# Side-chain substitutions in an antibody Fv against a DUF4926 protein

The target is a DUF4926 domain-containing protein from an unclassified Chamaesiphon.

Target sequence: MKNPELFDVIELLIDLPAHSLCAGDRGAICEEYGNSQYEVEFTNSDGESIALVALSIDSFVIVWRSASKTWVPIAEKIQAILSALPEDNLSKVFEFARSVHNERISA

Starting Fv, numbered sequentially along each chain: VH: EVQLVESGGGLMRPGGSLKLSCAASGFTINDYAMSWVRQTPEKRLEWVAYIFRGRNNKYYADTEKGRFTISRDNAKNTLYLQLSSLKIEDTAMYYCVRQQKYGPIYYYWGQGTSVTVSS VL: DIKMTQSPSSMYASLGERVTFTCKASQDINDYLSWFQQRPGKSPKTLIYRATNLIDGVPSRFSGSGSGQDYSLTISSLEYEDMGVYFCLQSYAGPYTFGGGTKLELK

Structure prediction before any mutation:
């Protein structure tokens, strides 16, 4: 997955309770610090800034690319998350994916 | 070289309005995150407002009051802070601050402009 | 808001002494801590960023340490020009917040 760039939209993979933010909340890259560190602005539904937080690349996944103005497909987001997981966690994901597959067939 | 020169401070009464300016030279103001920071007579430092590089998004420390507005004019290479409904506690030295574009997180400070609010 | 508590509020020290100031954050700030020196009548000047990184041109007698919530600034051998007030700043999350300062005076 390409490195995050200025103005890309990201989605949190972690909770940030001190800022009333949860995994799944979205923000925009507003500063690049190097060493896979970024400043992210989070906004409410009205576009008002509600939080400004420095985050490691490991804390989020890119959902929208500013340079190409394209949404990242869900399969690429999943691949990005999986590429950082250790083998034990990948095994858990495989078991869940197999379970979801069985439910689709049974339905 | 990089220079930040603040102006527009003065003596004001409560309820008044004032617009501070920060003339930037040696760099393009839109390429950097810019802030206003104030220092009270008690020497406490307070981050007041932040404007994002390359966009007009803004972040304020005092969101409940809505009395301050940060802005920039890229054609004049100048940062502004509009102070409205001034209070005695707004008395401070106001500094224009530029954050580094990439890499090290460090700050370039202007010399400050003084705002005094007194009855 | 993240509260930054500096200790001590003031200190007297002799030339050549080793002095240490502390800064405690109300939550983990992931080393997003800067140290500033403010000499009398002057604006603040950055000494250290990301807790431990010395700004070019700052004398090597200055060093930063710490992680998480607890950070320190040390001057290994105090010199006359080191008089002033020292501030810490967290830039982990907005609003960025300063400590209350440590005033350093010569005996």
């Amino acid at each position: 997955m390409k490195n995050p760039e200025l103005f890309d939209v990201i989605e949190l993979l972690i909770d940030l309770p001190a800022h009333s933010l949860c995994a799944g909340d979205r923000g925009a890259i507003c500063e690049e610090y190097g060493n896979s560190q970024y400043e992210v602005e989070f906004t409410n539904s009205d576009g008002e800034s509600i939080a400004l937080v420095a985050l490691s690349i490991d804390s989020f996944v890119i959902v929208w690319r500013s340079a190409s103005k394209t949404w990242v497909p869900i399969a690429e987001k999943i691949q990005a998350i999986l590429s950082a997981l250790p083998e034990d966690n990948l095994s858990k994901v495989f078991e869940f994916a197999r379970s979801v597959h069985n439910e689709r067939i049974s339905a | 070289e990089v220079q930040l020169v603040e102006s527009g401070g003065g003596l004001m009464r409560p309820g008044g309005s004032l617009k501070l300016s920060c003339a930037a030279s040696g760099f393009t103001i839109n390429d950097y995150a810019m802030s206003w920071v104030r220092q009270t007579p008690e020497k406490r430092l307070e981050w007041v407002a932040y404007i994002f590089r390359g966009r007009n998004n803004k972040y304020y420390a005092d969101t409940e009051k809505g009395r301050f507005t940060i802005s920039r004019d890229n054609a004049k290479n100048t940062l502004y802070l509009q102070l409205s409904s001034l209070k005695i506690e707004d008395t401070a030295m106001y500094y224009c601050v530029r954050q580094q574009k990439y890499g090290p997180i460090y700050y370039y400070w202007g010399q400050g402009t003084s705002v005094t609010v007194s009855s | 808001d993240i509260k930054m508590t500096q200790s001590p509020s003031s200190m007297y020290a002799s030339l050549g002494e080793r002095v240490t100031f502390t800064c405690k954050a109300s939550q983990d700030i992931n080393d997003y801590l800067s140290w500033f020196q403010q000499r009398p009548g002057k604006s603040p000047k950055t000494l250290i960023y990301r807790a431990t990184n010395l700004i070019d041109g700052v004398p090597s007698r200055f060093s930063g340490s710490g992680s998480g919530q607890d950070y320190s600034l040390t001057i290994s051998s105090l010199e006359y020009e080191d008089m002033g007030v020292y501030f810490c700043l967290q830039s982990y999350a907005g609003p960025y917040t300063f400590g209350g300062g440590t005033k350093l005076e010569l005996k």

All structures and binding effects described here are computed predictions, not experimental measurements.

## H:Tyr59 to Phe and L:Gly94 to Trp

The calculation disfavors this mutant relative to the starting Fv, the initial baseline. H: and L: mark the antibody's heavy and light chains, and unprefixed residues belong to the target. In the baseline, H:Tyr59 of CDR-H2 rests against Ser49, Ala51 and Leu52, while L:Gly94 of CDR-L3 forms a backbone hydrogen bond with Leu52. One substitution removes a hydroxyl and the other adds a bulky ring, but the mutant cannot be placed reliably on the target, so the cause is unclear.

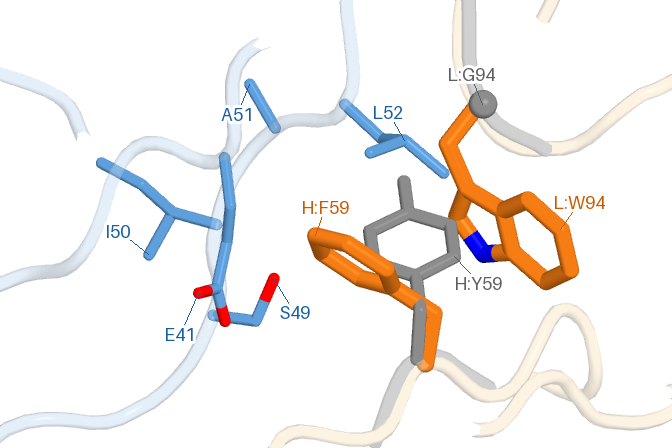
H:Tyr59 to Phe and L:Gly94 to Trp, overlaid on the baseline pose near Ser49, Ala51 and Leu52, with old side chains gray, new ones orange and target residues blue. Here and below, any dashes link polar atoms that lie close in one sampled model; the discussion ignores those that don't recur across predictions.

## H:Phe52 to Val and H:Arg55 to Ile

This CDR-H2 pair is disfavored. H:Phe52 covers Cys30, Glu41 and Leu52, and H:Arg55 lies against Phe7. The shorter, branched replacements may not reach those surfaces, though the mutant's binding mode is too uncertain to tell.

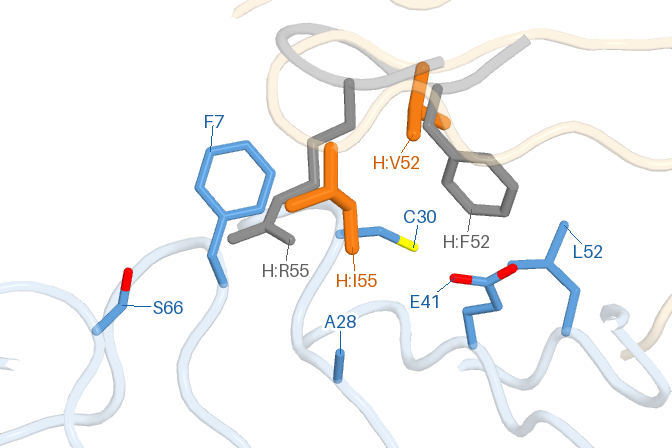
H:Phe52 to Val and H:Arg55 to Ile, overlaid on the baseline pose near Phe7, Cys30, Glu41 and Leu52.

## H:Tyr59 to Arg and H:Gln99 to Tyr

The calculation is essentially indifferent to this mutant, and the baseline stays. The Fv, however, binds in a different pose. H:Arg59 trades the tyrosine's contacts for a salt bridge with Asp15. In CDR-H3, H:Gln99 only grazes Tyr33, whereas H:Tyr99 meets Pro17 and Ala18. The result therefore says little about how either side chain suits the original site.

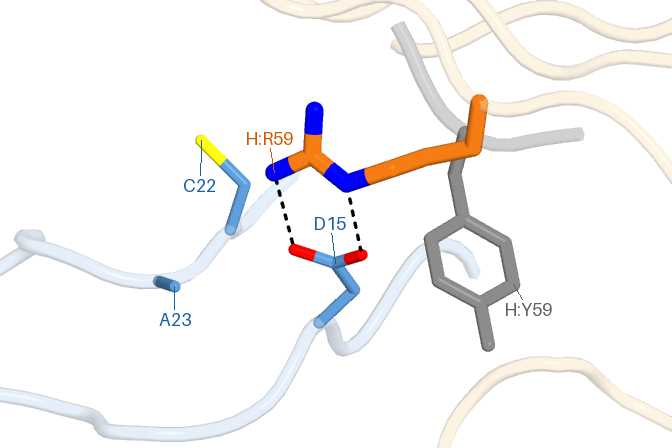
H:Tyr59 to Arg near Asp15, Cys22 and Ala23, with the baseline Fv overlaid on the new pose.

## H:Asn57 to Ser and H:Gln100 to Asn

Shortening these two polar side chains is disfavored by the calculation. H:Asn57 in CDR-H2 touches and hydrogen-bonds to Glu41, while H:Gln100 in CDR-H3 has no persistent target contact. No dependable pose emerges, so the loss cannot be traced to either position.

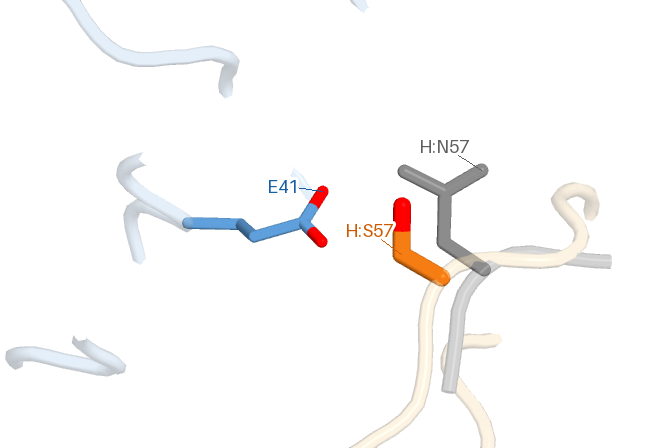
H:Asn57 to Ser, overlaid on the baseline pose beside Glu41.

## H:Arg55 to Asn and L:Tyr92 to His

The calculation favors the baseline over this mutant. H:Arg55 offers a long side chain to Phe7, and L:Tyr92 in CDR-L3 contacts Val53 and Ala54, with a backbone hydrogen bond to the latter. Both replacements are smaller, but their contacts are unknown because the complex is poorly defined.

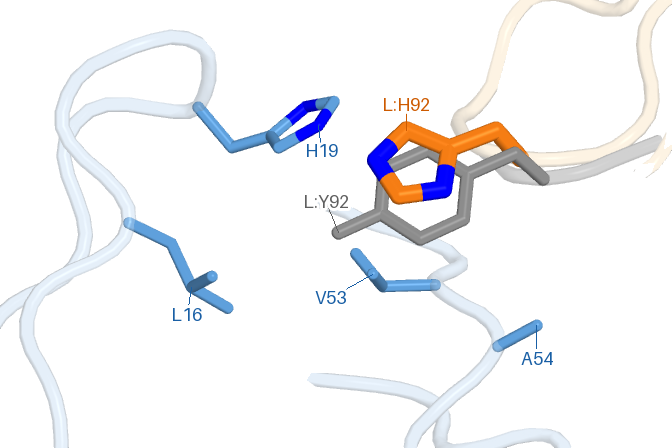
L:Tyr92 to His, overlaid on the baseline pose near Val53 and Ala54.

## H:Tyr50 to Arg and H:Phe52 to Lys

Two added positive charges in CDR-H2 are disfavored, and the Fv finds no convincing placement. H:Tyr50 hydrogen-bonds to Glu39 and H:Phe52 touches Glu41, so basic residues might seem suitable. Yet the phenylalanine also covers nonpolar Cys30 and Leu52, and burying charge there may cost more than an ion pair returns.

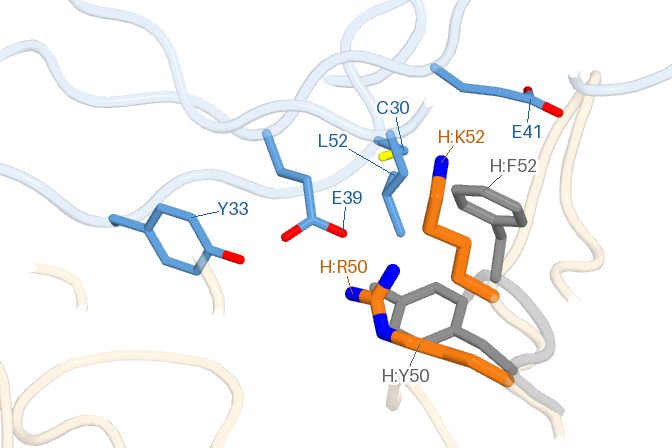
H:Tyr50 to Arg and H:Phe52 to Lys, overlaid on the baseline pose near Cys30, Glu39, Glu41 and Leu52.

## H:Tyr50 to Ser and H:Asn57 to Phe

This combination is disfavored and leaves the pose unresolved. The original residues hydrogen-bond to Glu39 and Glu41, respectively. Serine is probably too short to stand in for tyrosine, and phenylalanine has no side-chain donor, so both glutamates may lose a partner.

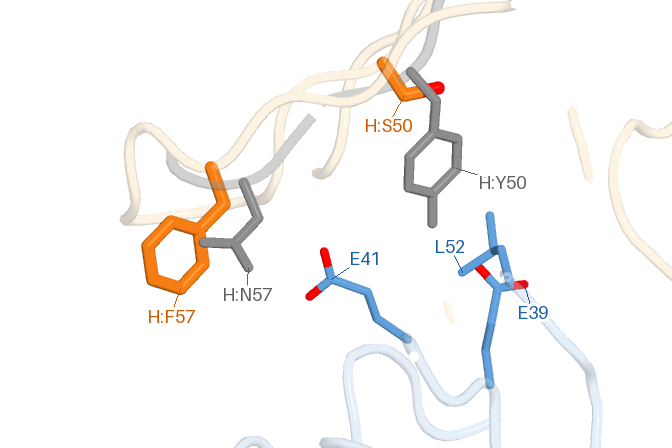
H:Tyr50 to Ser and H:Asn57 to Phe, overlaid on the baseline pose near Glu39, Glu41 and Leu52.

## H:Tyr102 to Val, H:Ile105 to Leu and L:Asn30 to Asp

The calculation disfavors the triple mutant. In CDR-H3, H:Tyr102 leans on Glu32 and H:Ile105 on Tyr33, while L:Asn30 in CDR-L1 brushes Gln37. Aspartate brings negative charge toward an already acidic face, a possible penalty that cannot be checked without a trustworthy pose.

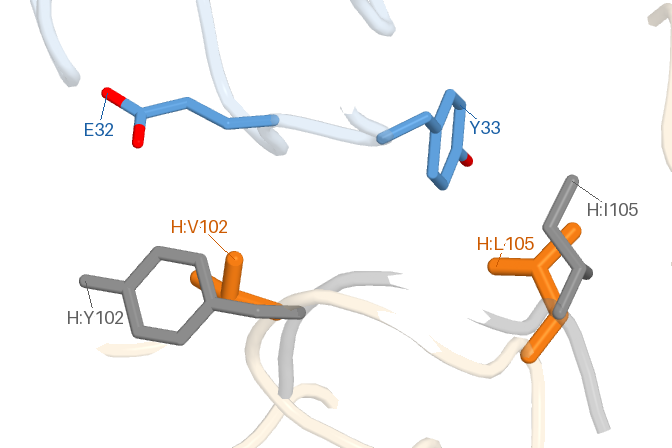
H:Tyr102 to Val and H:Ile105 to Leu near Glu32 and Tyr33.

## L:Tyr32 to Val and L:Tyr92 to Pro

Replacing these two tyrosines is disfavored, and the mutant's position is uncertain. L:Tyr32 in CDR-L1 contacts Tyr33 and Ala54 and hydrogen-bonds to Gln37, a span that valine is unlikely to cover. Proline lacks an amide hydrogen and restricts the backbone, so it may disturb the main-chain bond between L:Tyr92 and Ala54.

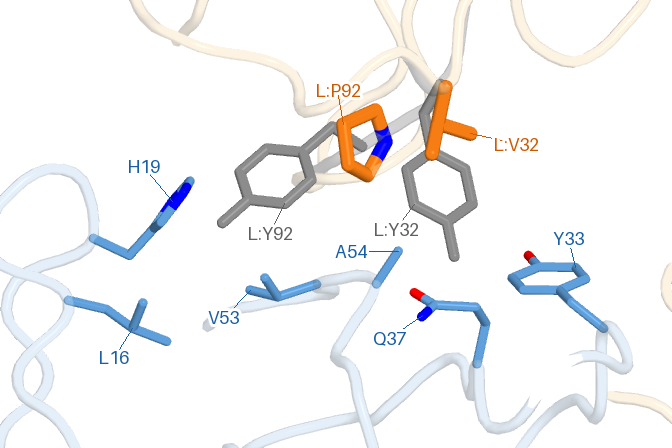
L:Tyr32 to Val and L:Tyr92 to Pro, overlaid on the baseline pose near Tyr33, Gln37, Val53 and Ala54.

## H:Tyr59 to Phe and L:Gln27 to Tyr

This mutant is favored by the calculation and becomes the baseline. H:Phe59 keeps the contacts with Ser49, Ala51 and Leu52, so the hydroxyl appears dispensable. In CDR-L1, L:Gln27 only skims Ala18 and His19 in a target loop, whereas L:Tyr27 settles against Ala18, a plausible source of the gain. The tolerance of H:Phe59 here casts suspicion on L:Trp94 in the first mutant.

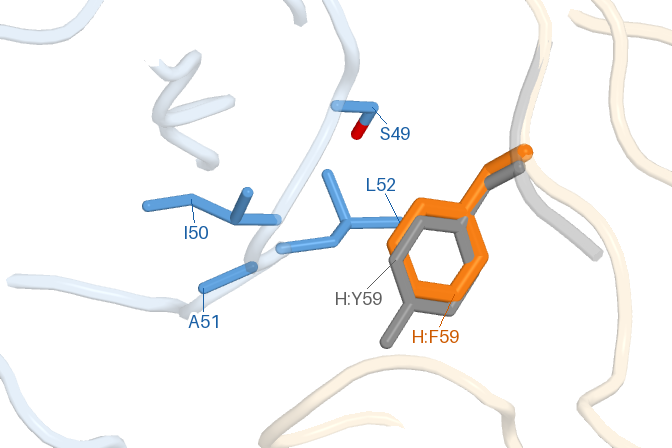
H:Tyr59 to Phe beside Ser49, Ala51 and Leu52.

## H:Phe52 to Ile, H:Tyr102 to Lys and L:Tyr92 to Ala

The calculation favors this set, and all three substitutions are carried forward. H:Ile52 retains Cys30 and Glu41 but gives up Leu52. H:Lys102 turns a marginal tyrosine contact into a salt bridge with Glu32. L:Ala92 loses the ring's packing against Val53 and Ala54 but preserves the backbone bond, suggesting that the main chain matters more here. H:Lys58 also gains a backbone hydrogen bond to Ser49. The new salt bridge may help, but no mutant isolates it.

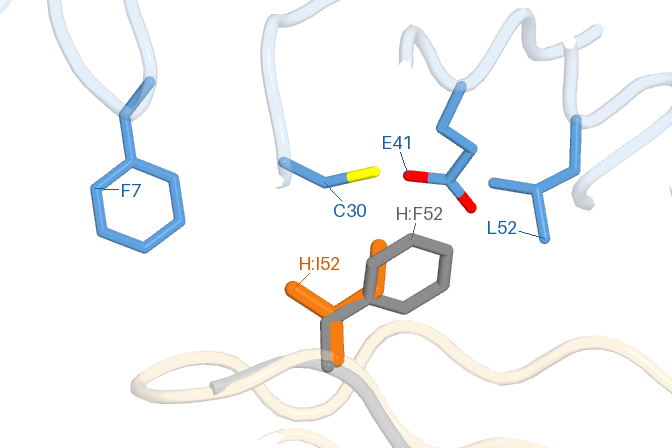
H:Phe52 to Ile near Cys30, Glu41 and Leu52.

## H:Gly54 to Asp, H:Arg55 to Lys and L:Arg50 to Gly

These substitutions are strongly disfavored, despite several new contacts. In CDR-H2, H:Asp54 presses on Phe7, which the glycine scarcely reaches, and H:Lys55 keeps Phe7 while forming a salt bridge with Glu41. H:Gln99 gains a hydrogen bond to Tyr33.

On the other side, L:Gly50 in CDR-L2 loses the arginine's faint contact with Gln37, the H:Lys58 bond to Ser49 disappears, and H:Lys101 leaves Glu31 and Tyr33. Adding an acid and removing a base may suit this acidic target poorly, and replacing H:Gly54 may strain its loop.

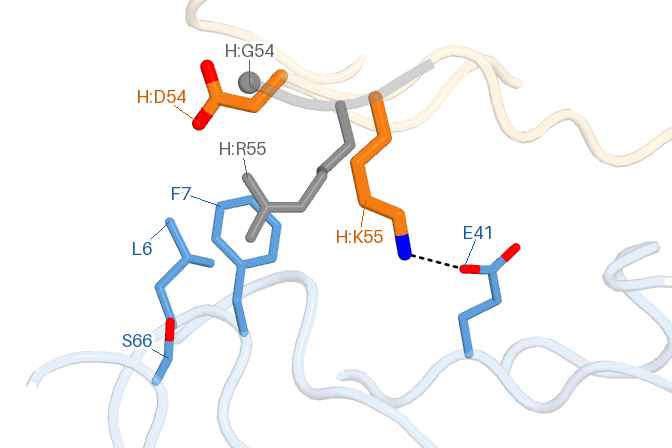
H:Gly54 to Asp and H:Arg55 to Lys near Leu6, Phe7 and Glu41.

## L:Tyr27 to Met and L:Tyr32 to Leu

Favored by the calculation, this CDR-L1 pair becomes the baseline. L:Met27 maintains the contact with Ala18. L:Leu32 lies against Tyr33 and Gln37, giving up the tyrosine's Ala54 contact and its hydrogen bond to Gln37. H:Ile105 also loses Tyr33, but L:Asn30 gains a backbone hydrogen bond to Gln37, and L:Arg50 bonds to the backbone of Tyr33. Leucine, smaller than tyrosine but longer than the valine tried earlier, may keep useful packing while letting these neighbors approach.

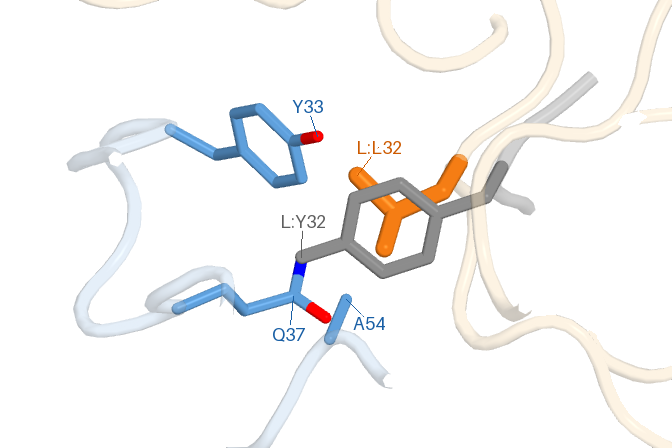
L:Tyr32 to Leu near Tyr33, Gln37 and Ala54.

## H:Gly54 to Trp and L:Tyr96 to Arg

The calculation strongly disfavors this mutant. H:Trp54 adds packing with Phe7, and H:Ile105 regains Tyr33, but the H:Lys58 bond to Ser49 is lost. In CDR-L3, L:Tyr96 hydrogen-bonds to Tyr33 and Glu39 while covering Leu52. L:Arg96 keeps the Tyr33 bond and pairs with Glu39, yet abandons Leu52. A salt bridge may be poor compensation for that ring, or CDR-H2 may again be missing its glycine.

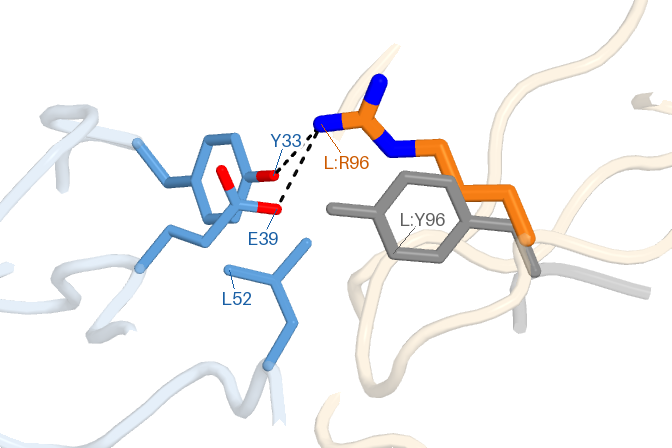
L:Tyr96 to Arg near Tyr33, Glu39 and Leu52.

## H:Asn57 to Gly and L:Ser91 to Leu

This pair is favored and joins the baseline. In CDR-L3, L:Ser91 lies at the fringe of Tyr33, Glu39 and Ala54, whereas L:Leu91 sits firmly against Tyr33, which H:Ile105 also contacts again. H:Gly57 surrenders the hydrogen bond to Glu41, H:Arg53 loses packing with Glu31 while keeping their salt bridge, and H:Lys58 loses its bond to Ser49.

Better nonpolar cover for Tyr33 plausibly outweighs these losses. The H:Asn57 hydrogen bond is evidently dispensable here, so its loss alone need not explain the earlier serine and phenylalanine mutants.

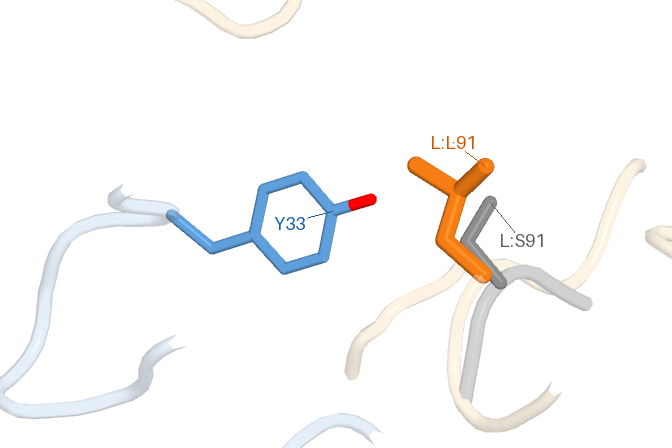
L:Ser91 to Leu beside Tyr33.

## H:Ile52 to Phe and H:Arg53 to Met

This CDR-H2 mutant is strongly disfavored by the calculation. H:Phe52 recovers Leu52, and H:Met53 contacts both Leu6 and Phe7, but the arginine's salt bridge with Glu31 is gone. H:Tyr50 switches its hydrogen bond from Glu39 to Glu31, and L:Tyr96 gains packing with Glu39. Since earlier baselines accommodate H:Phe52, the lost salt bridge is the likelier cause.

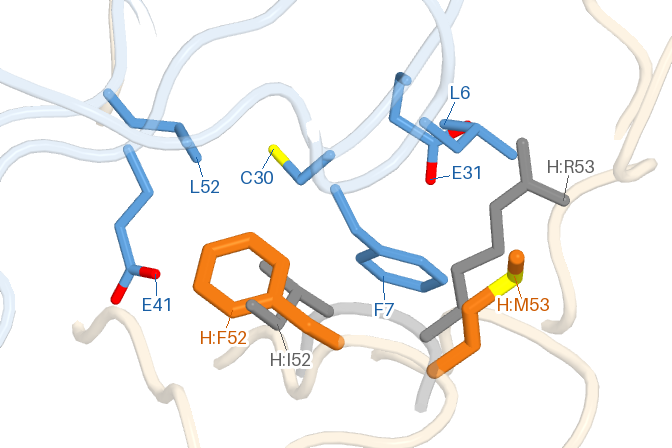
H:Ile52 to Phe and H:Arg53 to Met near Leu6, Phe7, Cys30, Glu31 and Leu52.

## H:Arg53 to Phe, L:Gly94 to Trp and L:Tyr96 to Gln

The calculation strongly favors the baseline over this combination. Like methionine, H:Phe53 touches Leu6 and Phe7 but cannot pair with Glu31. L:Trp94 keeps the backbone bond and adds packing with Leu52, so its own contacts show no obvious defect. L:Gln96 makes only glancing contact with the tyrosine's partners, Tyr33, Glu39 and Leu52. The losses at H:53 and L:96 probably both contribute.

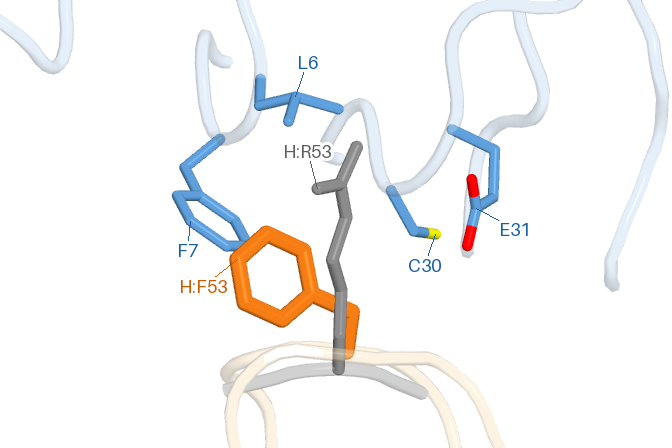
H:Arg53 to Phe near Leu6, Phe7, Cys30 and Glu31.

## The resulting design

The best design carries H:Ile52, H:Gly57, H:Phe59, H:Lys102, L:Met27, L:Leu32, L:Leu91 and L:Ala92. The calculation strongly favors it over the starting Fv and models its interface with confidence.

Final Fv: VH: EVQLVESGGGLMRPGGSLKLSCAASGFTINDYAMSWVRQTPEKRLEWVAYIIRGRNGKFYADTEKGRFTISRDNAKNTLYLQLSSLKIEDTAMYYCVRQQKKGPIYYYWGQGTSVTVSS VL: DIKMTQSPSSMYASLGERVTFTCKASMDINDLLSWFQQRPGKSPKTLIYRATNLIDGVPSRFSGSGSGQDYSLTISSLEYEDMGVYFCLQLAAGPYTFGGGTKLELK

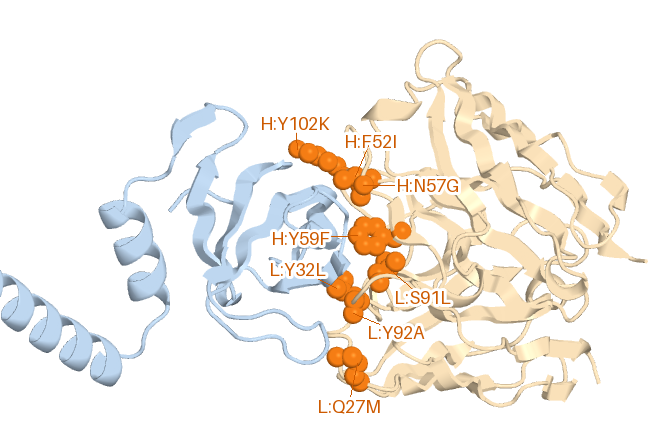
The final complex, with the target pale blue, the Fv pale orange and side chains that differ from the start shown as orange spheres.

## What the target asks of a binder

Because every mutant combines substitutions, the preferences at single positions are inferences. The predictions favor aliphatic side chains around Tyr33, supplied by L:Leu32, L:Leu91 and H:Ile105. They also favor a medium-sized hydrophobe at H:52 against Cys30 and Glu41, and an aromatic ring at H:59 over Ser49, Ala51 and Leu52.

The acidic strand residues appear to need specific partners: H:Arg53 for Glu31, and H:Tyr50 and L:Tyr96 for Glu39, with both rings also covering Leu52. H:Arg55 lies against Phe7, while L:Asn30 and L:Arg50 hydrogen-bond to Gln37 and the Tyr33 backbone. Small residues suffice at L:92 and L:94, whose main chains bond to Ala54 and Leu52. L:Met27 and H:Lys102 are retained but are not among the main contacts of the final model.

The predictions argue against trading H:Arg53 for a hydrophobe, replacing H:Tyr50, H:Arg55 or L:Tyr96, enlarging H:Gly54, placing proline at L:92 or adding acidic residues. They favor added packing where the key polar partners stay in place.